# A nanobody against a bacterial Ig-like domain

The surface this nanobody covered was a patch of β-strands and an adjoining loop, rich in lysine and arginine. It belonged to a bacterial Ig-like domain-containing protein from Flavimobilis soli, and the sequence shown may be a single domain of that protein. All the structures and binding outcomes here came from computation, and none was measured.

Here is the target: MRKAKAQTAVKVVKKPTAGKSGSVRVTVTAKGSSVRAGGSYVVKVRGKVVAKGRLTNGTGTARLPKLAAGKHKVQVSYKGSPQVAKANRTITVTVR

And here is the starting nanobody: EVQLVESGGGLVQAGGSLRLSCVASGILVSRHQMAWYRQPPGNERDWVATIDPRETFYADSVKGRFTVSRDNAKNTLYLQMNSLEPEDTATYYCWDQENDIWGQGTLVTVSS

Co-folded model of the target and the binder:
């Protein structure tokens, strides 16, 4: 049984600022086909889980906690599905 | 217009229980991925639980003590909180992920 590799994208969709939280959108497709993946994902900031959810049509949105000014790594762990292997993606979010 | 209204907060002793309600209008709670968050005094808003039509997820700090449920006839999301600890003191908010809409919050105070 072989699963497709995940192609995971993470984009800031609401920009965080000092005093206001932001959000990220997670998009997961099967590599090589652009077929949208099912399954769940976990979002972490500084090692803390800040959201878990389930993909809808290969996408999900997570609210970030309020973050101090500076650069923050946001790690998304896609947990896989029967057809698509798990994967991690990290982005840097700058809070001004 | 989408609107969420939380209620059920109050003062409770450690070890006690409360059930919070989030009444929705403008959406069907049965069809949306929704979440509970909490904001302790002077701190950031923390994720508590997510409910999806197929699955429920919990933060590690509340797993086993808190349960999210829905009443579709009343279009209401519930958070049952058992074995409350002082660290659970916070304003609790429900959130509709798909519309990015929050309720106004309901305050829970857990005394020792």
């Amino acid at each position: 049984m072989r699963k497709a590799k995940a192609q995971t994208a993470v984009k800031v969709v609401k920009k965080p600022t000092a005093g206001k939280s932001g959000s990220v959108r997670v998009t997961v497709t099967a590599k090589g086909s652009s077929v949208r993946a099912g399954g769940s994902y976990v979002v972490k900031v500084r090692g803390k889980v800040v959201a878990k959810g389930r993909l809808t049509n290969g996408t999900g949105t997570a609210r970030l906690p309020k973050l101090a000014a500076g650069k923050h790594k946001v790690q998304v762990s896609y947990k896989g599905s029967p057809q698509v292997a798990k994967a991690n993606r990290t982005i840097t979010v700058t809070v001004r | 217009e989408v609107q969420l209204v939380e209620s059920g907060g109050g003062l409770v002793q450690a070890g006690g229980s409360l059930r919070l309600s989030c009444v929705a209008s403008g959406i069907l709670v049965s069809r949306h991925q929704m979440a509970w968050y909490r904001q302790p005094p002077g701190n950031e808003r923390d994720w508590v639980a997510t409910i999806d039509p197929r699955e429920t997820f919990y933060a590690d700090s509340v797993k086993g003590r808190f349960t999210v449920s829905r009443d579709n006839a009343k279009n209401t999301l519930y958070l049952q909180m058992n074995s409350l600890e002082p660290e659970d003191t916070a304003t609790y908010y429900c959130w509709d992920q798909e519309n990015d809409i929050w309720g106004q919050g309901t305050l829970v105070t857990v005394s020792s």

Numbering runs sequentially along each chain, with no antibody scheme. At the start, the binder's framework Trp47 lay across target residues Val49 to Lys52, CDR2 covered the stretch from Lys52 to Arg54, and CDR3 reached Lys14, Thr61 and Arg63. Both chains had an arginine at position 54. A script chose the substitutions, and each variant was built on the best design so far and compared with it.

## 1. D52F+E55L

The predicted consequence of D52F+E55L was greatly weakened binding. The binder's Asp52 had rested against target Arg54, and Glu55 had formed a salt bridge with it. The variant could not be placed reliably, but trading two acids for hydrophobic groups plausibly left that positive charge without a partner. The starting design stayed.

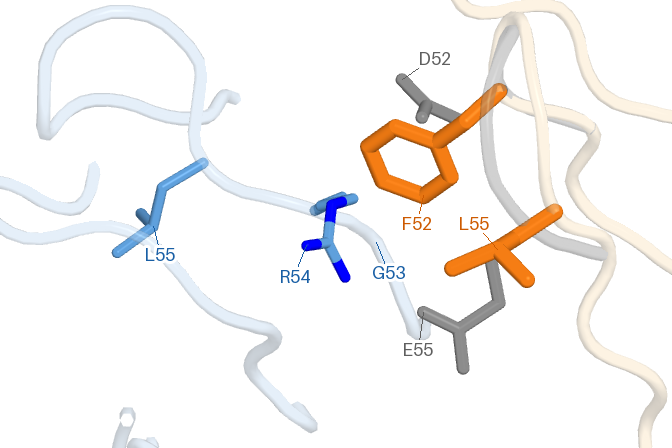
D52F+E55L overlaid on the earlier pose near target Gly53, Arg54 and Leu55, with old side chains gray, new ones orange and target residues blue. Here and below, any dashes link polar atoms that lie close in one sampled model; the text goes by what most predictions agree on, which may be fewer bonds.

## 2. T50R+E55I+F57Y

As a result of T50R+E55I+F57Y, predicted affinity fell sharply. The binder's Thr50 had hydrogen-bonded to the backbone of target Lys52, and Phe57 had lain over Ser40, Lys52, Gly53 and Arg54. No dependable pose emerged. Adding an arginine near a lysine while removing the Glu55 salt bridge may have spoiled the charge match.

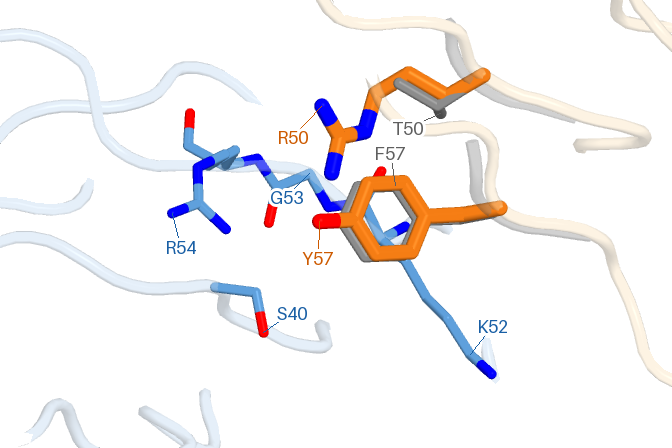
T50R and F57Y overlaid on the earlier pose beside target Ser40, Lys52, Gly53 and Arg54.

## 3. D52S+Y58W+D100Y

In the D52S+Y58W+D100Y variant, the binder's modelled hold was far weaker, and its position was uncertain. Asp100, in CDR3, had formed salt bridges to target Lys14 and Arg63, which a neutral tyrosine cannot replace. Binder Tyr58 had only grazed target Lys52. With Asp52 also gone, no single substitution could be blamed.

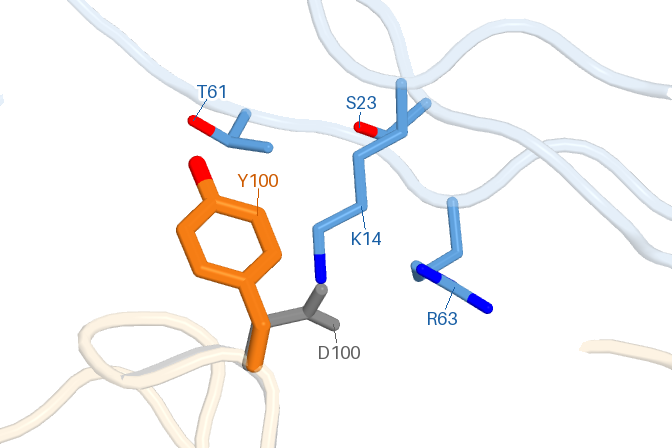
D100Y overlaid on the earlier pose near target Lys14, Ser23, Thr61 and Arg63.

## 4. T50S+D52Q+D100G

T50S+D52Q+D100G greatly weakened predicted binding and left no trustworthy pose. Serine kept the hydroxyl of binder Thr50, but the other substitutions removed acids facing target Arg54, Lys14 and Arg63. Lost charge pairing was a reasonable suspect.

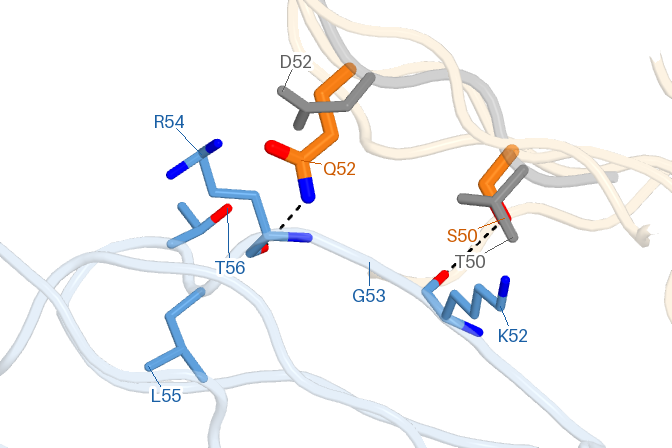
T50S and D52Q beside the target stretch from Lys52 to Thr56.

## 5. F57H+D100P

With F57H+D100P, computed affinity dropped steeply, and the binder found no settled position. Histidine offered a smaller, more polar ring where Phe57 had covered target Ser40 and Lys52 to Arg54. Proline removed the charge of Asp100 and may also have constrained CDR3.

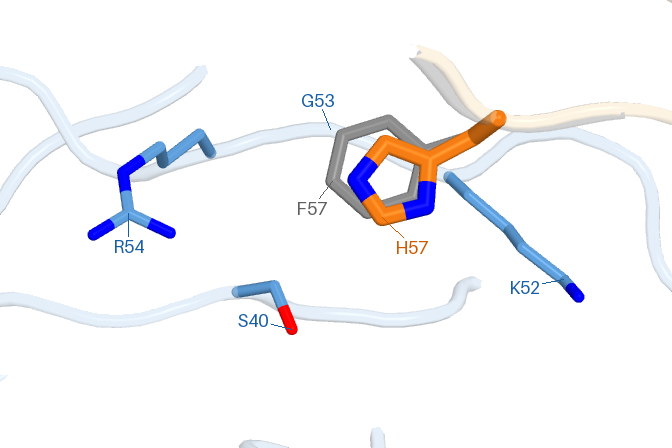
F57H overlaid on the earlier pose against target Ser40, Lys52, Gly53 and Arg54.

## 6. R31L+R54L+F57M

The R31L+R54L+F57M variant was predicted to hold the target much more weakly. Binder Arg31, in CDR1, had made no lasting contact, and binder Arg54 had sat near the like charge of target Arg54. Removing that repulsion might have helped, so suspicion fell on swapping the flat Phe57 ring for flexible methionine. There was no reliable pose to check, and the starting design still stood.

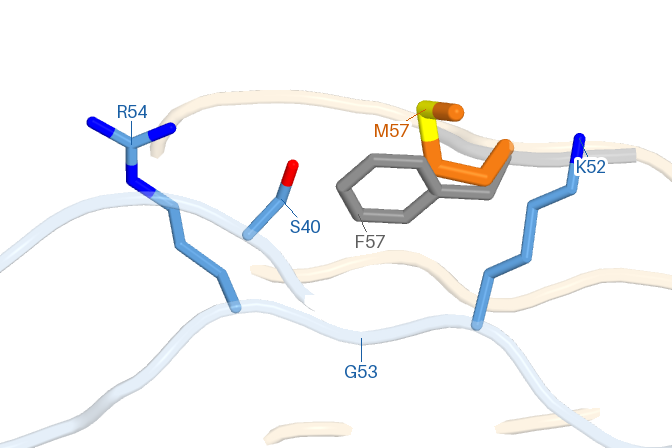
F57M overlaid on the earlier pose against target Ser40, Lys52, Gly53 and Arg54.

## 7. Y58F+E98R

The predicted consequence of Y58F+E98R was greatly strengthened binding. Binder position 58, in CDR2, only brushed target Lys52 before and after, and position 98, in CDR3, made no lasting contact in either form. Neighbouring Gln97 did gain a hydrogen bond to the backbone of target Thr61, perhaps because the loop settled differently. The substituted residues' own contacts did not explain the gain. This became the best design so far.

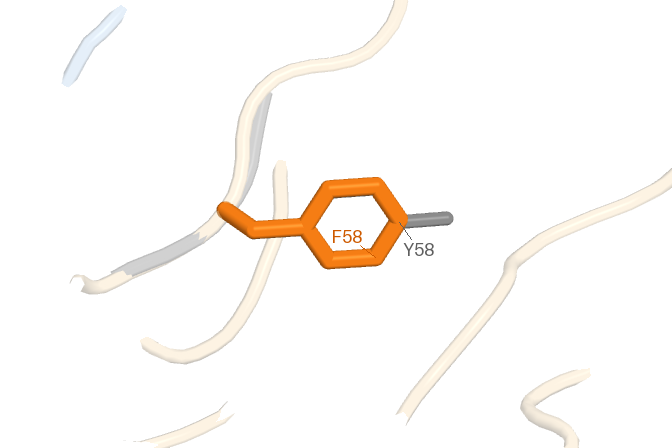
Y58F, with no target residue close enough to be drawn.

## 8. L28I+F58Y+Q97E

As a result of L28I+F58Y+Q97E, predicted affinity increased. Binder position 28, in CDR1, had no steady contact, and the restored Tyr58 still only grazed target Lys52. Glu97 gave up the hydrogen bond Gln97 had made to target Tyr41, kept the one to the Thr61 backbone, and lay against Gly60 as well as Thr61.

Its negative charge may have suited this basic surface, although it was not tested alone. The return to Tyr58 also hinted that Arg98 had mattered more in the previous step. All three substitutions were carried forward.

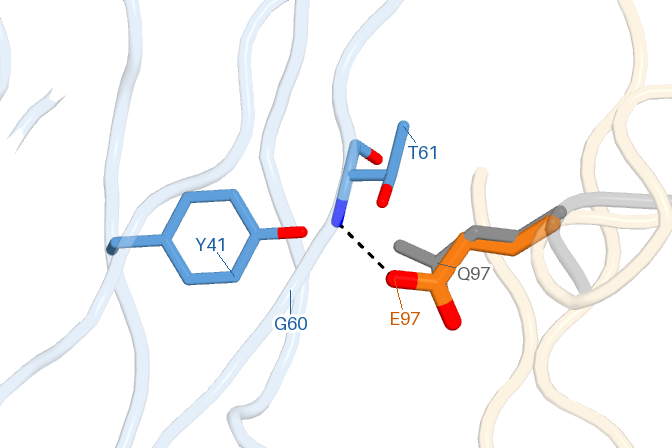
Q97E beside target Tyr41, Gly60 and Thr61.

## 9. D52Q+E55D+E97D

In the D52Q+E55D+E97D variant, the modelled hold was far weaker, with no dependable placement. In the best design so far, binder Asp52 and Glu55 both formed salt bridges to target Arg54. Neutralising one and shortening the other may have undone that arrangement, while the acid facing target Gly60 and Thr61 was shortened too.

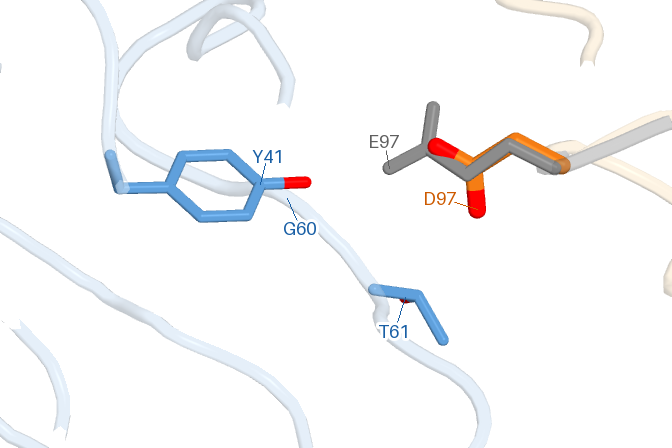
E97D overlaid on the earlier pose near target Tyr41, Gly60 and Thr61.

## 10. T50K+W95Y+D100W

T50K+W95Y+D100W greatly weakened predicted binding, and the pose was unresolved. Binder Trp95 and Asp100 had met target Arg63, one with a broad ring and the other with a negative charge. The variant shrank the ring, removed the charge and put a lysine at the position facing target Lys52. Any of these could have hurt.

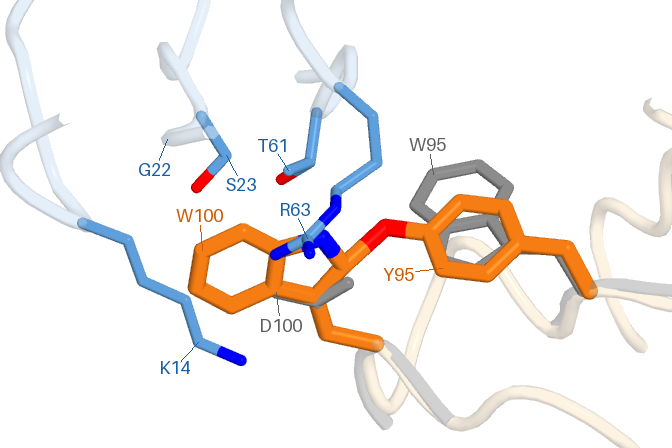
W95Y and D100W overlaid on the earlier pose near target Lys14, Thr61 and Arg63.

## 11. D52S+Y58L

Under D52S+Y58L, computed affinity held about level. Binder Ser52 still touched target Arg54 without the salt bridge, and Leu58 skimmed Lys52 as tyrosine had. Binder Gln33 and Glu97 each gained a hydrogen bond to target Tyr41, which may have compensated. So the charge at position 52 appeared dispensable here, with Glu55 still present. The variant was not adopted.

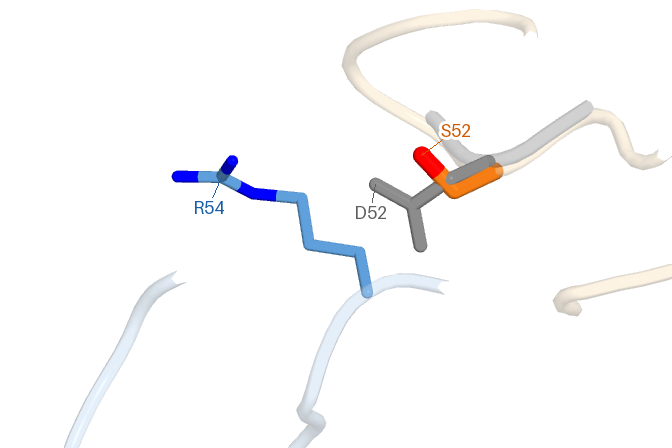
D52S next to target Arg54.

## 12. R54S+F57L

In the R54S+F57L variant, the predicted hold was much weaker, and no convincing pose was found. Binder Arg54 had made only glancing contact with target Arg54, whereas Phe57 had spread over Ser40 and Lys52 to Arg54. The ring seemed the likelier loss, since leucine is hydrophobic but lacks a flat face.

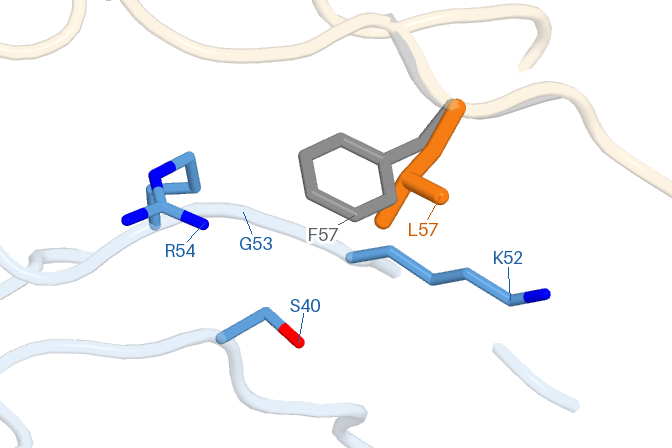
F57L overlaid on the earlier pose against target Ser40, Lys52, Gly53 and Arg54.

## 13. T50S+Y58F+D100N

The computed consequence of T50S+Y58F+D100N was greatly weakened binding, with an uncertain pose. Phe58 had been tolerated earlier, which pointed to the other two substitutions. Serine lacked the methyl group of Thr50, which had nestled against target Lys52. Asparagine kept the shape of Asp100 but not the charge that paired with target Lys14 and Arg63.

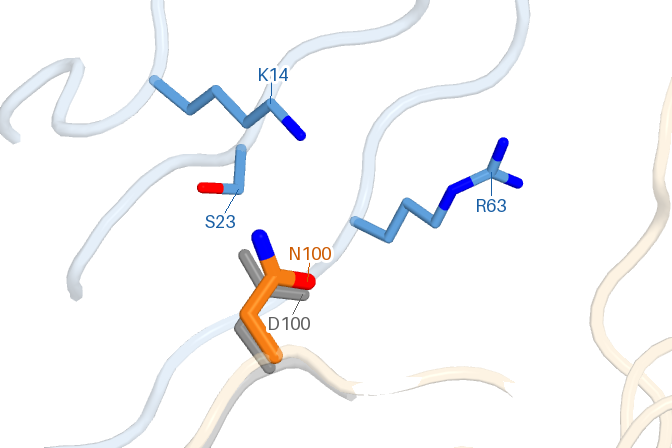
D100N near target Lys14, Ser23 and Arg63.

## 14. R54L+E97D

As a result of R54L+E97D, predicted affinity decreased. Binder Leu54 leaned on target Arg54. Asp97 lost touch with target Gly60 but hydrogen-bonded to both the backbone and side chain of Thr61. Elsewhere, binder Gln33 bonded to target Tyr41, Tyr37 met Arg63, and Trp95 met Thr61. These added contacts left the decline unexplained, and the variant was set aside.

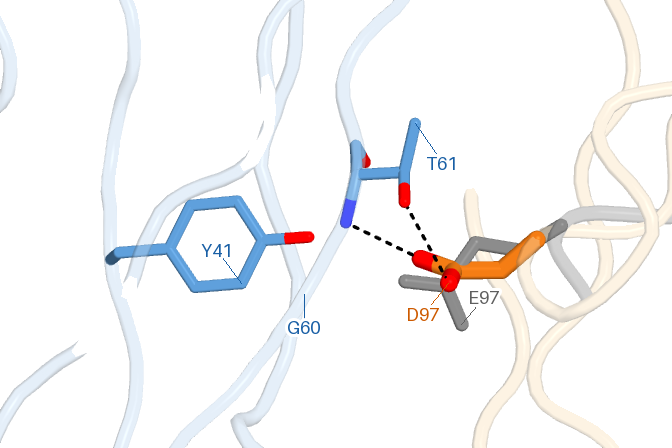
E97D beside target Tyr41, Gly60 and Thr61.

## 15. D52G+D100N

In the D52G+D100N variant, the modelled hold was far weaker. Binder Gly52 made no steady contact with target Arg54, and Asn100 merely brushed Lys14, with its salt bridges gone. Binder Trp95 also left target Arg63, and Glu97 left Gly60. This suggested that Asp100 helped seat CDR3 as a whole, although glycine may have contributed to the loss.

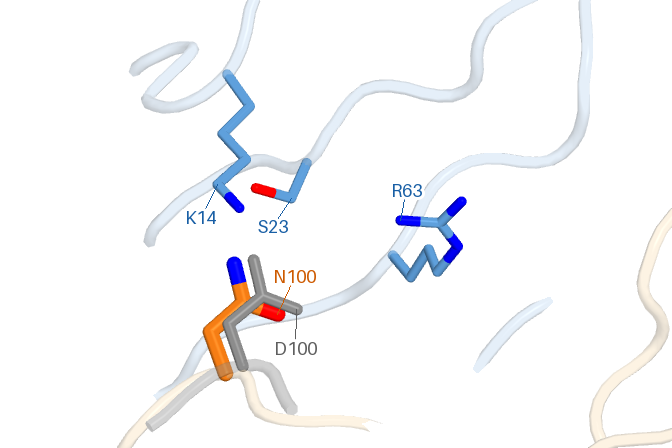
D100N near target Lys14, Ser23 and Arg63.

## 16. Q33Y+F57Y+Y58W

Q33Y+F57Y+Y58W greatly weakened predicted binding and gave no reliable placement. Binder Gln33, in CDR1, had touched target Gly53 and hydrogen-bonded to the backbone of Arg54. A bulky tyrosine may not have fitted there, and the hydroxyl added at position 57 could have crowded the same stretch.

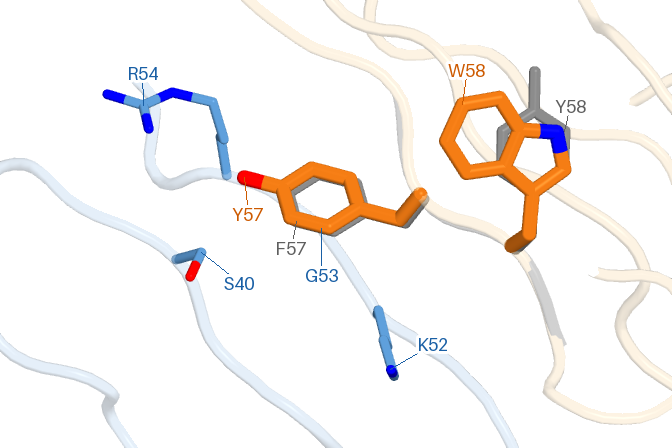
F57Y and Y58W overlaid on the earlier pose near target Ser40, Lys52, Gly53 and Arg54.

## 17. D52N+Y58M+D100N

With D52N+Y58M+D100N, computed affinity fell sharply. Binder Asn52 still touched target Arg54 without a salt bridge, while Met58 and Asn100 made no lasting contact. Binder Phe57 slipped off target Arg54, Trp95 left Arg63, and binder Arg45 came near that like charge. A new hydrogen bond from Glu97 to target Tyr41 was not enough. Since neutral Ser52 had been tolerated, losing Asp100 seemed the likeliest cause.

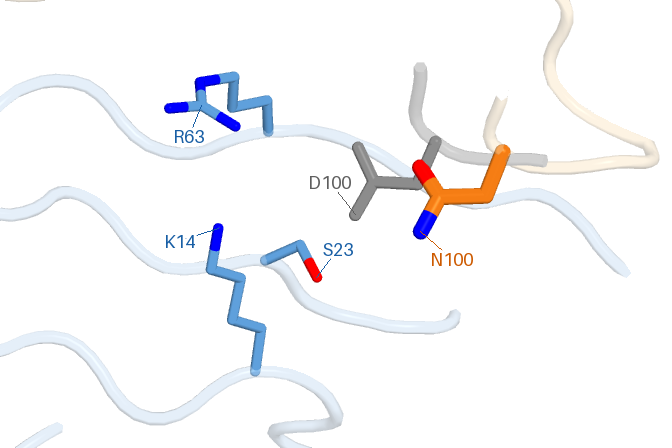
D100N near target Lys14, Ser23 and Arg63.

## What the target asked of a binder

The best design overall was variant 8, which carried L28I+Q97E+E98R relative to the start. It had a confidently modelled interface and was predicted to bind far better than the starting nanobody.

Its sequence was: EVQLVESGGGLVQAGGSLRLSCVASGIIVSRHQMAWYRQPPGNERDWVATIDPRETFYADSVKGRFTVSRDNAKNTLYLQMNSLEPEDTATYYCWDERNDIWGQGTLVTVSS

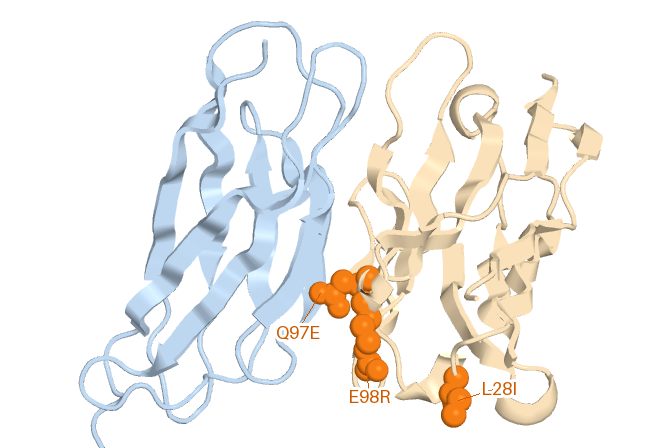
The final complex, with the target pale blue, the binder pale orange and side chains that differ from the start as orange spheres.

The predictions favored acids opposite the target's basic residues. Binder Asp100 paired with target Lys14 and Arg63, and Glu55 with Arg54. Every variant that replaced either acid fared far worse, though always alongside other substitutions. Asp52 also paired with Arg54, but serine could stand in for it in one variant.

They also favored broad aromatic side chains: binder Phe57 over target Ser40 and Lys52 to Arg54, with Trp95 and Trp102 against Arg63. Compact polar residues, Gln33 and Thr50, bonded to the target backbone. The framework supplied Trp47 along target Val49 to Lys52, Asp46 paired with Lys48, and Glu44 bonded to the Lys66 backbone. No framework position was varied.

In CDR3, the favored combination was glutamate at 97, against target Gly60 and Thr61, with arginine at 98 for reasons the contacts did not reveal. Position 58 accepted tyrosine, phenylalanine or leucine. On these predictions, the changes to avoid were neutralising Asp100, replacing Glu55 or Phe57, and putting a long basic residue at position 50.